Design review: a minibinder for a Saprospiraceae DUF6794 domain-containing protein

The starting design is a 66-residue minibinder, two helices joined by a loop, that lies against a mostly helical site on a DUF6794 domain-containing protein from Saprospiraceae. All structures and binding effects described here are computed predictions, not measurements.

Starting design: MSRREEIEEELREIIEEALEYFDYFLTVIAGFGRYASKEEVIEALIEMMRYFERKLEELLRELEEE

Target, possibly one domain of the protein: MVRGIIVLLLLFSCKNLWSQATDTALQRKIYNERIQKTRIADVYIPMNTNDAMNELLRLSDSVAREKIKTTKEDTIASKLHFSLGRWMQINWGFDEGSRLSHYYRTKGVTYTDDMIDLLIRSFYRTIVKQPLEEEKLIQKYIDLRKQENIEKKKKAKVVQTITRTKKPHNE

Structure prediction before any mutation:
Amino acid sequence: MVRGIIVLLLLFSCKNLWSQATDTALQRKIYNERIQKTRIADVYIPMNTNDAMNELLRLSDSVAREKIKTTKEDTIASKLHFSLGRWMQINWGFDEGSRLSHYYRTKGVTYTDDMIDLLIRSFYRTIVKQPLEEEKLIQKYIDLRKQENIEKKKKAKVVQTITRTKKPHNE
Amino acid sequence: MSRREEIEEELREIIEEALEYFDYFLTVIAGFGRYASKEEVIEALIEMMRYFERKLEELLRELEEE
Repeated sequence: MVRGIIVLLLLFSCKNLWSQATDTALQRKIYNERIQKTRIADVYIPMNTNDAMNELLRLSDSVAREKIKTTKEDTIASKLHFSLGRWMQINWGFDEGSRLSHYYRTKGVTYTDDMIDLLIRSFYRTIVKQPLEEEKLIQKYIDLRKQENIEKKKKAKVVQTITRTKKPHNE
Repeated sequence: MSRREEIEEELREIIEEALEYFDYFLTVIAGFGRYASKEEVIEALIEMMRYFERKLEELLRELEEE
């Protein structure tokens, strides 16, 4: 009886490992298929930033664009985050993967909120007829995330150092 | 400016920001020809309201520290 229970537990553990490997391969297959699609759930997926700007112009009316135009870029990027930003995240498939989010990932922009911020700022620049300067925007997000990672490592190293220096107990 | 006066100003700023966020949300709903499902709109609005709830909770903690 005890041996039978142990064997059953070992078999269950092996099934879980095999299931995890299969799920990863399936997820990679699904992602690779999604990034080839021009439409997902009947929504057109832009291929790059310029294509996304054309689509946002097509989707928006003049009243919305005039209101956006009368605001500052930094203001509009935050004010549209939950509305237009979440719409793009969901419908353009940023979390699950799409040809648009893949385009940004290949350029080093891997955070969904950065993709949203980039697209809203680019849309503002399109409306006010300013150059997109996409590569400068991309570099800013890359540098921001590098700086955040450096600060996280510094905090972890300080904690380790403090722990080591305080650890000499009465030895 | 006193600590209490700073907190009162922060509250006013949060309220004014929230009004602008709601106004822009209405602008998106009215002004974009292809729009998300009603469920997606409601979920996004809930998330926006949770963002402001968190800001208010932080302000309340600052008041309790006073």

On the binder's first helix, Glu17 and Glu20 form salt bridges with target Lys79, and Asp23 with target Lys67. Tyr24 lies between those lysines, while Tyr21, Phe25 and Val28 cover the target stretch from Ser78 to Leu84. Loop residue Phe32 sits among target Leu59, Leu84 and Phe123. From the second helix, Glu47, Met48 and Tyr51 meet target Phe82.

Variant 1. Arg34 to Asn with Ala44 to Met is expected to help, and becomes the working design. In the loop, Asn34 gives up the arginine's contacts but removes a positive charge near target Arg39. On the second helix, Met44 reaches target Ser83, Arg86 and Trp87, where alanine only grazed the surface. Less repulsion, better packing or both may be responsible.

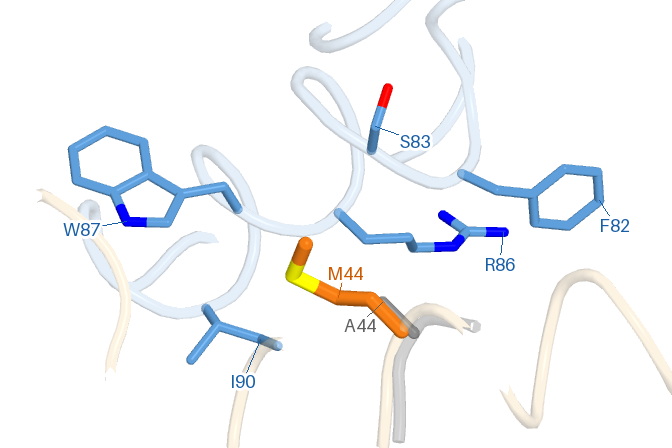
Ala44 to Met near target Ser83, Arg86 and Trp87, with the old side chain gray, the new one orange and target residues blue. Only one of the repeated predictions is pictured each time, with dashes for its possible hydrogen bonds; the text follows the consensus of the predictions, so the two can differ.

Variant 2. With Glu20 to Asp and Gly33 to Pro, predicted affinity rises, and both are kept. The shorter Asp20 retains the salt bridge to target Lys79, and Pro33, like glycine, only brushes target Leu59. The contacts do not explain the gain, though proline may stiffen the loop.

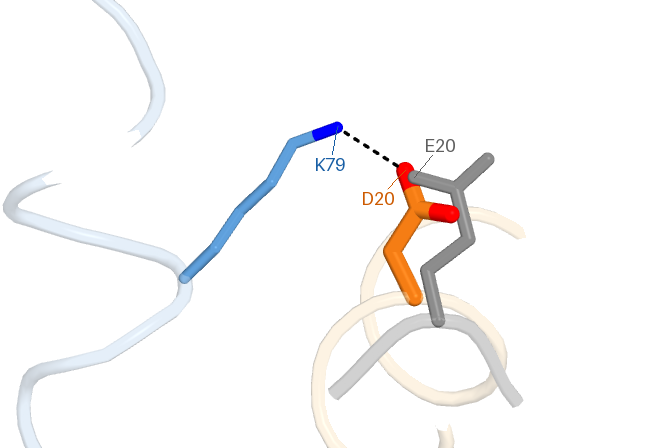
Glu20 to Asp beside target Lys79.

Variant 3. Phe25 to Asn with Met44 to Gln is expected to hurt, and is dropped. Both new amides hydrogen-bond to target Ser83, but the phenyl ring's packing there is gone, as is methionine's against target Arg86 and Trp87. Hydrogen bonds probably repay too little of the lost nonpolar contact.

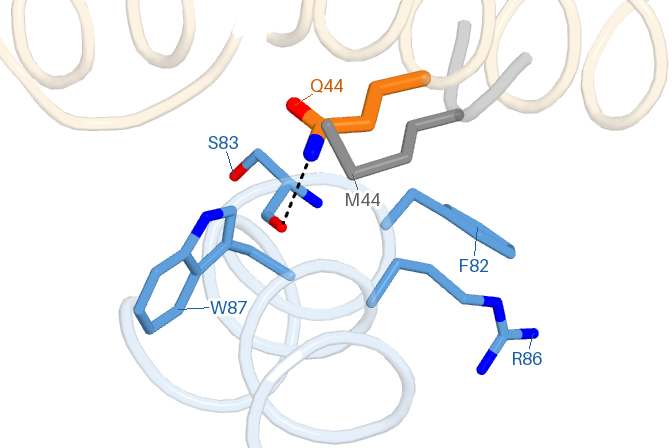
Met44 to Gln near target Ser83, Arg86 and Trp87.

Variant 4. Tyr21 to Met and Met44 to Trp make predicted affinity fall sharply, so neither is kept. Met21 loses tyrosine's hydrogen bond to the backbone of target Ser78. Trp44 adds target Ile90, but binder Gly31 and Tyr35 lose their backbone hydrogen bonds, and Phe32 leaves target Phe123. The bulky indole may displace the loop.

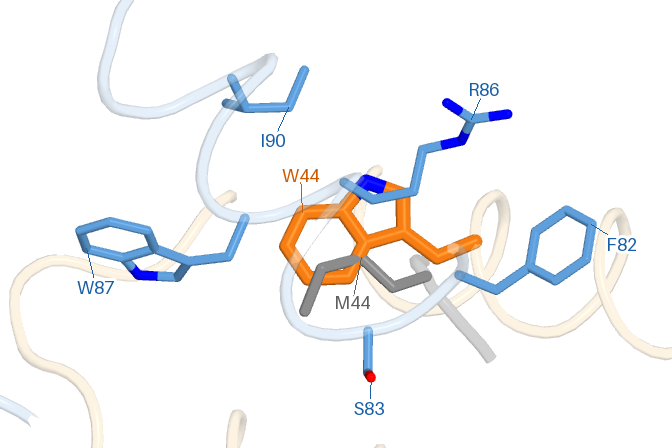
Met44 to Trp near target Arg86, Trp87 and Ile90.

Variant 5. Tyr35 to Leu with Met44 to Tyr raises predicted affinity, giving a new working design. Leu35 keeps the loop's packing and backbone hydrogen bond with target Trp87 and adds target Leu59. Tyr44 reaches target Ile90, as tryptophan did, but here the loop's contacts survive. Either mutation could supply the gain.

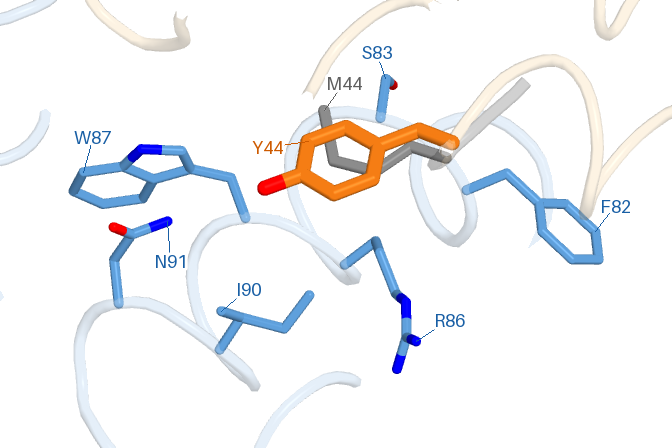
Met44 to Tyr near target Arg86, Trp87 and Ile90.

Variant 6. Asp23 to Glu with Leu35 to Phe is expected to hurt badly, and is set aside. Glu23 still pairs with target Lys67. Phe35 loses target Leu59, and binder Phe25 and Val28 also shed packing. A flat ring may fit this spot less well than branched leucine, though Glu23 could share the blame.

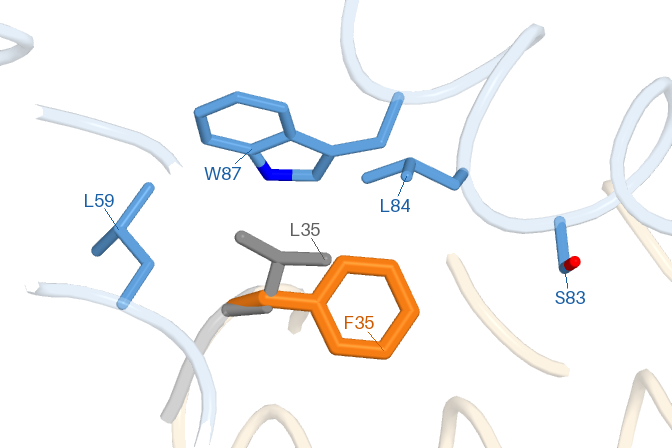
Leu35 to Phe near target Leu59 and Trp87.

Variant 7. When Asp23 to Glu accompanies Phe32 to Trp, predicted affinity falls steeply, and the working design stands. Trp32 touches the same target residues as phenylalanine and Glu23 keeps its salt bridge, but Val28 leaves target Leu84. The pocket may be too tight for tryptophan, although Glu23, shared with variant 6, is also suspect.

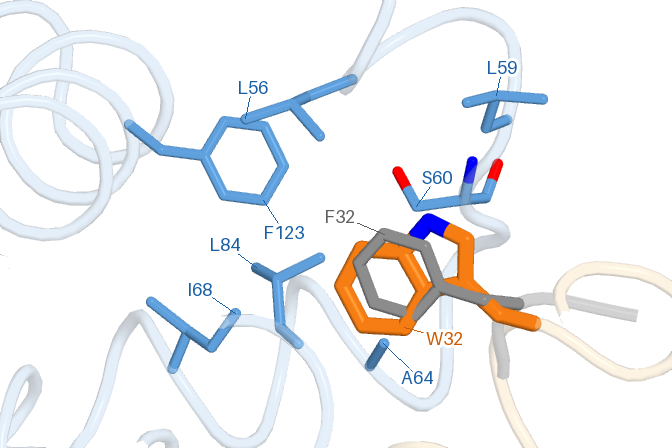
Phe32 to Trp among target Leu59, Leu84 and Phe123.

Variant 8. Asp23 to Gly, Tyr24 to Trp and Tyr51 to Met are together expected to hurt greatly, and are discarded. Gly23 forfeits the salt bridge to target Lys67. Trp24 gains target Ile68 but loses the hydrogen bond to target Thr71, while Met51 still meets target Phe82. The lost charge pair and crowding at position 24 are both plausible causes.

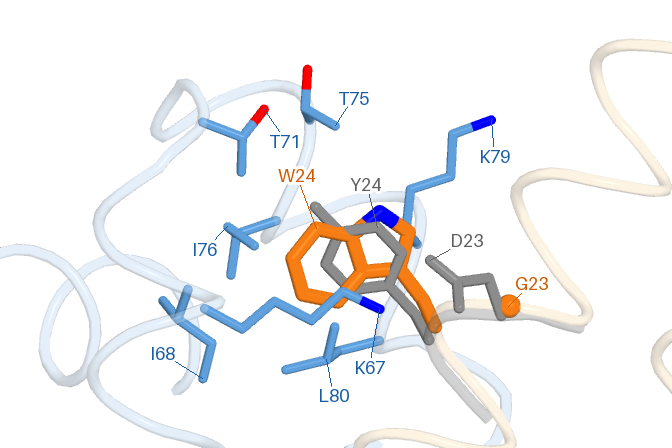
Tyr24 to Trp and Asp23 to Gly near target Lys67, Thr71 and Lys79.

Variant 9. With Tyr24 to Glu, Phe32 to Met and Glu47 to Leu, predicted affinity falls far below that of the working design, which stays. The mutations remove well-packed rings and the acid paired with target Arg86. The binder cannot be placed reliably, so there are no new contacts to interpret.

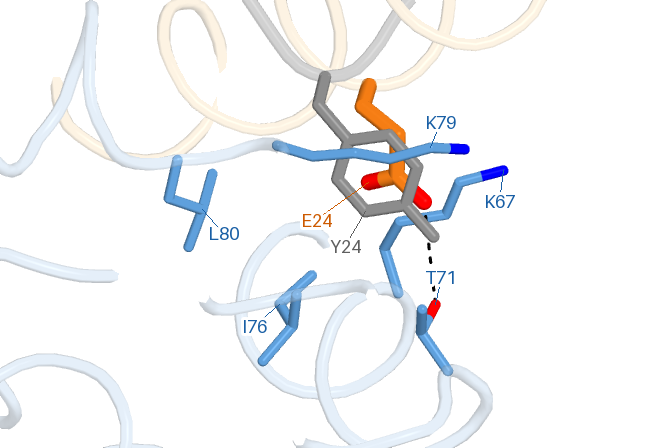
Tyr24 to Glu, with target Lys67, Thr71 and Lys79.

Variant 10. Tyr24 to Phe with Tyr44 to Leu leaves predicted affinity about level, and is not adopted. Phe24 packs as before without the hydrogen bond to target Thr71, and Leu44 retains only target Arg86. Unless the effects cancel, neither that bond nor the ring at position 44 seems essential.

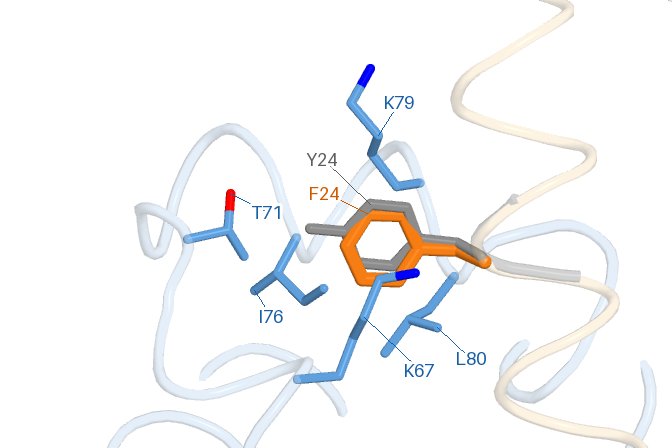
Tyr24 to Phe near target Thr71, Ile76 and Leu80.

Variant 11. Tyr24 to Gly, Phe25 to Val and Glu64 to Arg bring a large fall in predicted affinity, and none is kept. Gly24 trades the ring's packing for a backbone hydrogen bond to target Ser83. Val25 loses target Phe82, and binder position 64 makes no lasting contact either way. Removing neighboring rings together may leave the first helix too little grip.

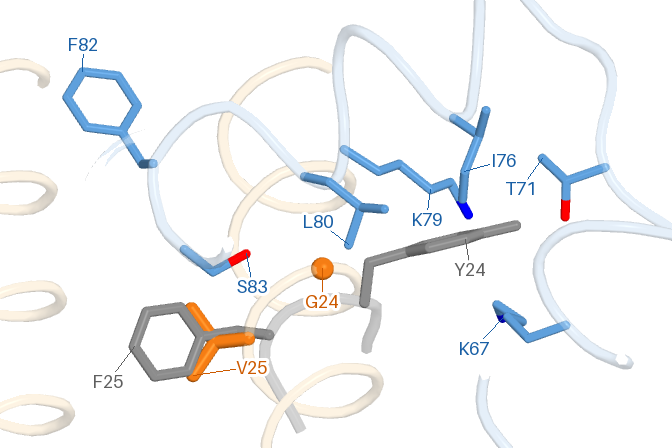
Tyr24 to Gly and Phe25 to Val near target Lys79, Phe82 and Ser83.

Variant 12. Ala30 to Asn with Phe32 to Lys is expected to hurt severely, and is dropped. Ala30 only skimmed target Asp61, whereas Phe32 filled a hydrophobic pocket. The cost of burying a charge there is the likelier cause, but the variant's placement is too uncertain to show it.

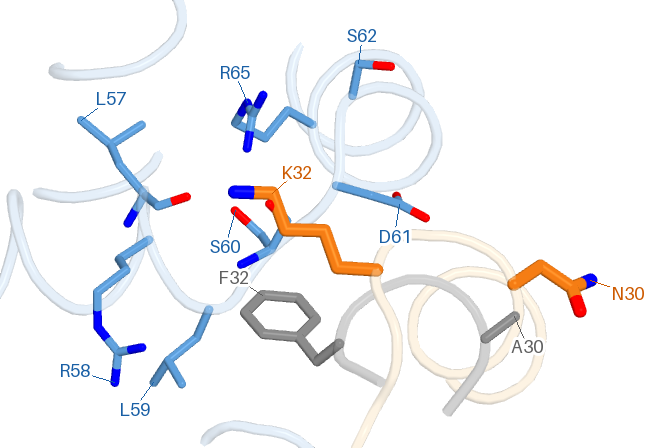
Phe32 to Lys and Ala30 to Asn, overlaid on the earlier design's pose, near target Leu59, Ser60 and Asp61.

Variant 13. With Tyr21 to Met, Tyr24 to Gly and Ala30 to Glu, predicted affinity rises, and all three enter the working design. Met21 rests on target Ser78 and Phe82, while Gly24 and Glu30 hardly make contact. Binder Asp23 takes over from Asp20 in pairing with target Lys79, and Thr27 gains a hydrogen bond to target Lys67. Losing the Tyr24 ring may let the helix resettle, and Glu30 may suit the nearby positive charge. Met21 and Gly24 each appeared in a large loss earlier, so the accompanying residues evidently matter.

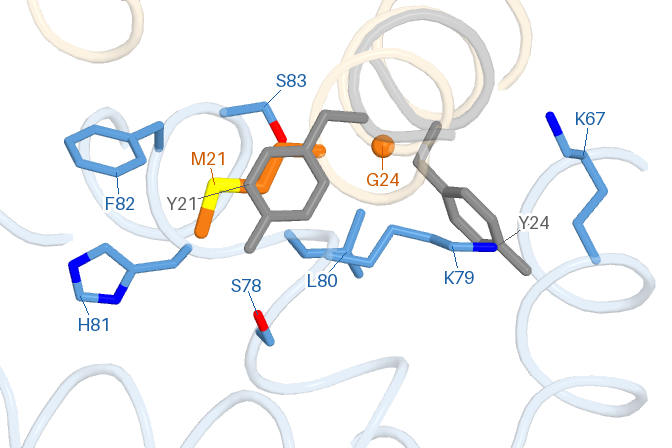
Tyr24 to Gly and Tyr21 to Met near target Ser78, Lys79 and Phe82.

Variant 14. Glu40 to Leu with Glu47 to Tyr sharply lowers predicted affinity, and is not carried forward. Glu40 scarcely reached target Asn91, and leucine finds no stable partner. Tyr47 still lies against target Phe82 and Arg86 but cannot form the salt bridge with that arginine, probably the main cost.

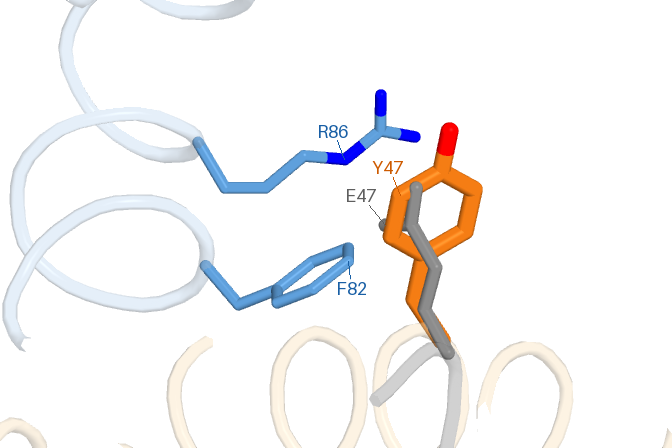
Glu47 to Tyr beside target Phe82 and Arg86.

Variant 15. Glu16 to Arg with Ile29 to Phe is expected to make little difference, and the working design is unchanged. Position 16 stays off the interface. Phe29 gains contact with target Ser83, perhaps offset by binder Asp23 and Thr27 losing their polar bonds to target Lys67.

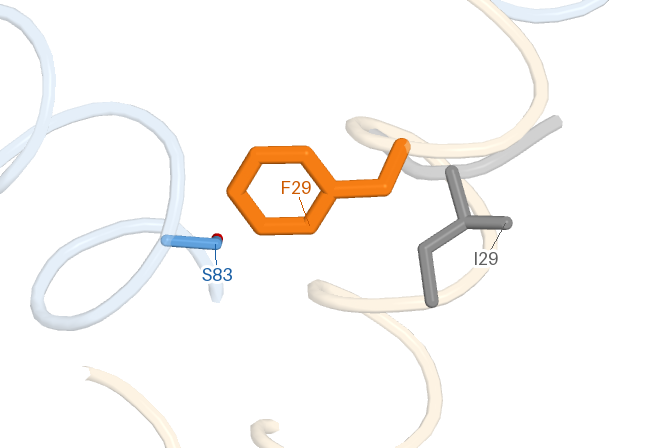
Ile29 to Phe beside target Ser83.

Variant 16. After Gly24 to Trp and Val28 to Ser, predicted affinity falls heavily, and neither is retained. Trp24 packs widely between target Lys67 and Lys79, and the latter's salt bridge returns from binder Asp23 to Asp20. Ser28 hydrogen-bonds to target Ser83 but gives up valine's packing on target Leu84. Excess bulk, lost hydrophobic contact or both could explain it.

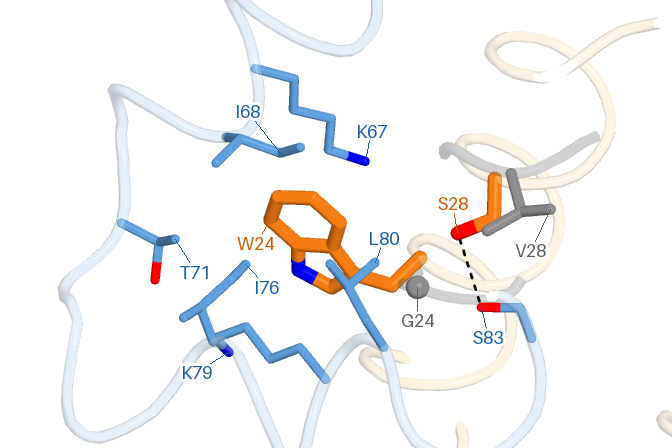
Gly24 to Trp and Val28 to Ser near target Lys67, Lys79 and Ser83.

The best design overall is variant 13, predicted to bind far better than the start. It carries Glu20 to Asp, Tyr21 to Met, Tyr24 to Gly, Ala30 to Glu, Gly33 to Pro, Arg34 to Asn, Tyr35 to Leu and Ala44 to Tyr, and its interface is modelled with confidence.

Final design: MSRREEIEEELREIIEEALDMFDGFLTVIEGFPNLASKEEVIEYLIEMMRYFERKLEELLRELEEE

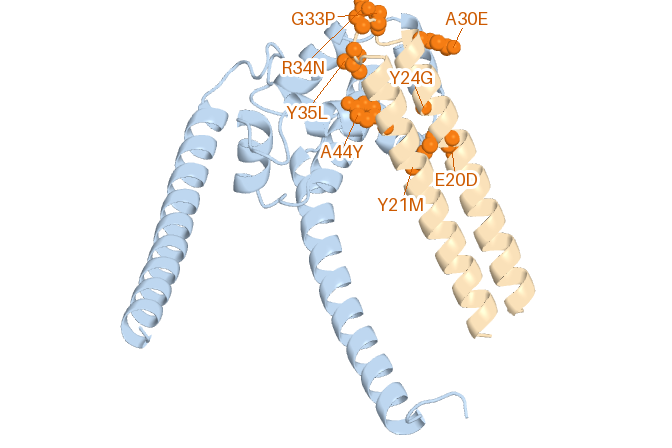
The final complex, with the target pale blue, the binder pale orange and side chains that differ from the start as orange spheres.

The predictions favor a hydrophobic center flanked by acids, though no mutation was tested alone. In the binder's loop, they favor Phe32 in the pocket of target Leu59, Leu84 and Phe123, and Leu35 against target Leu59 and Trp87. On the helices, they favor Phe25 and Val28 over target Phe82 to Leu84, and a medium or large, mostly nonpolar residue at position 44, such as tyrosine or leucine. The preferred acids are Asp23, pairing with target Lys67 and Lys79, and Glu47, pairing with target Arg86. Binder position 24 can do without a ring in the right context. Changes to avoid, each seen only in variants with lower predicted affinity, are tryptophan at 24, 32 or 44, polar side chains at 25, 28 or 32, and replacement of Asp23 or Glu47.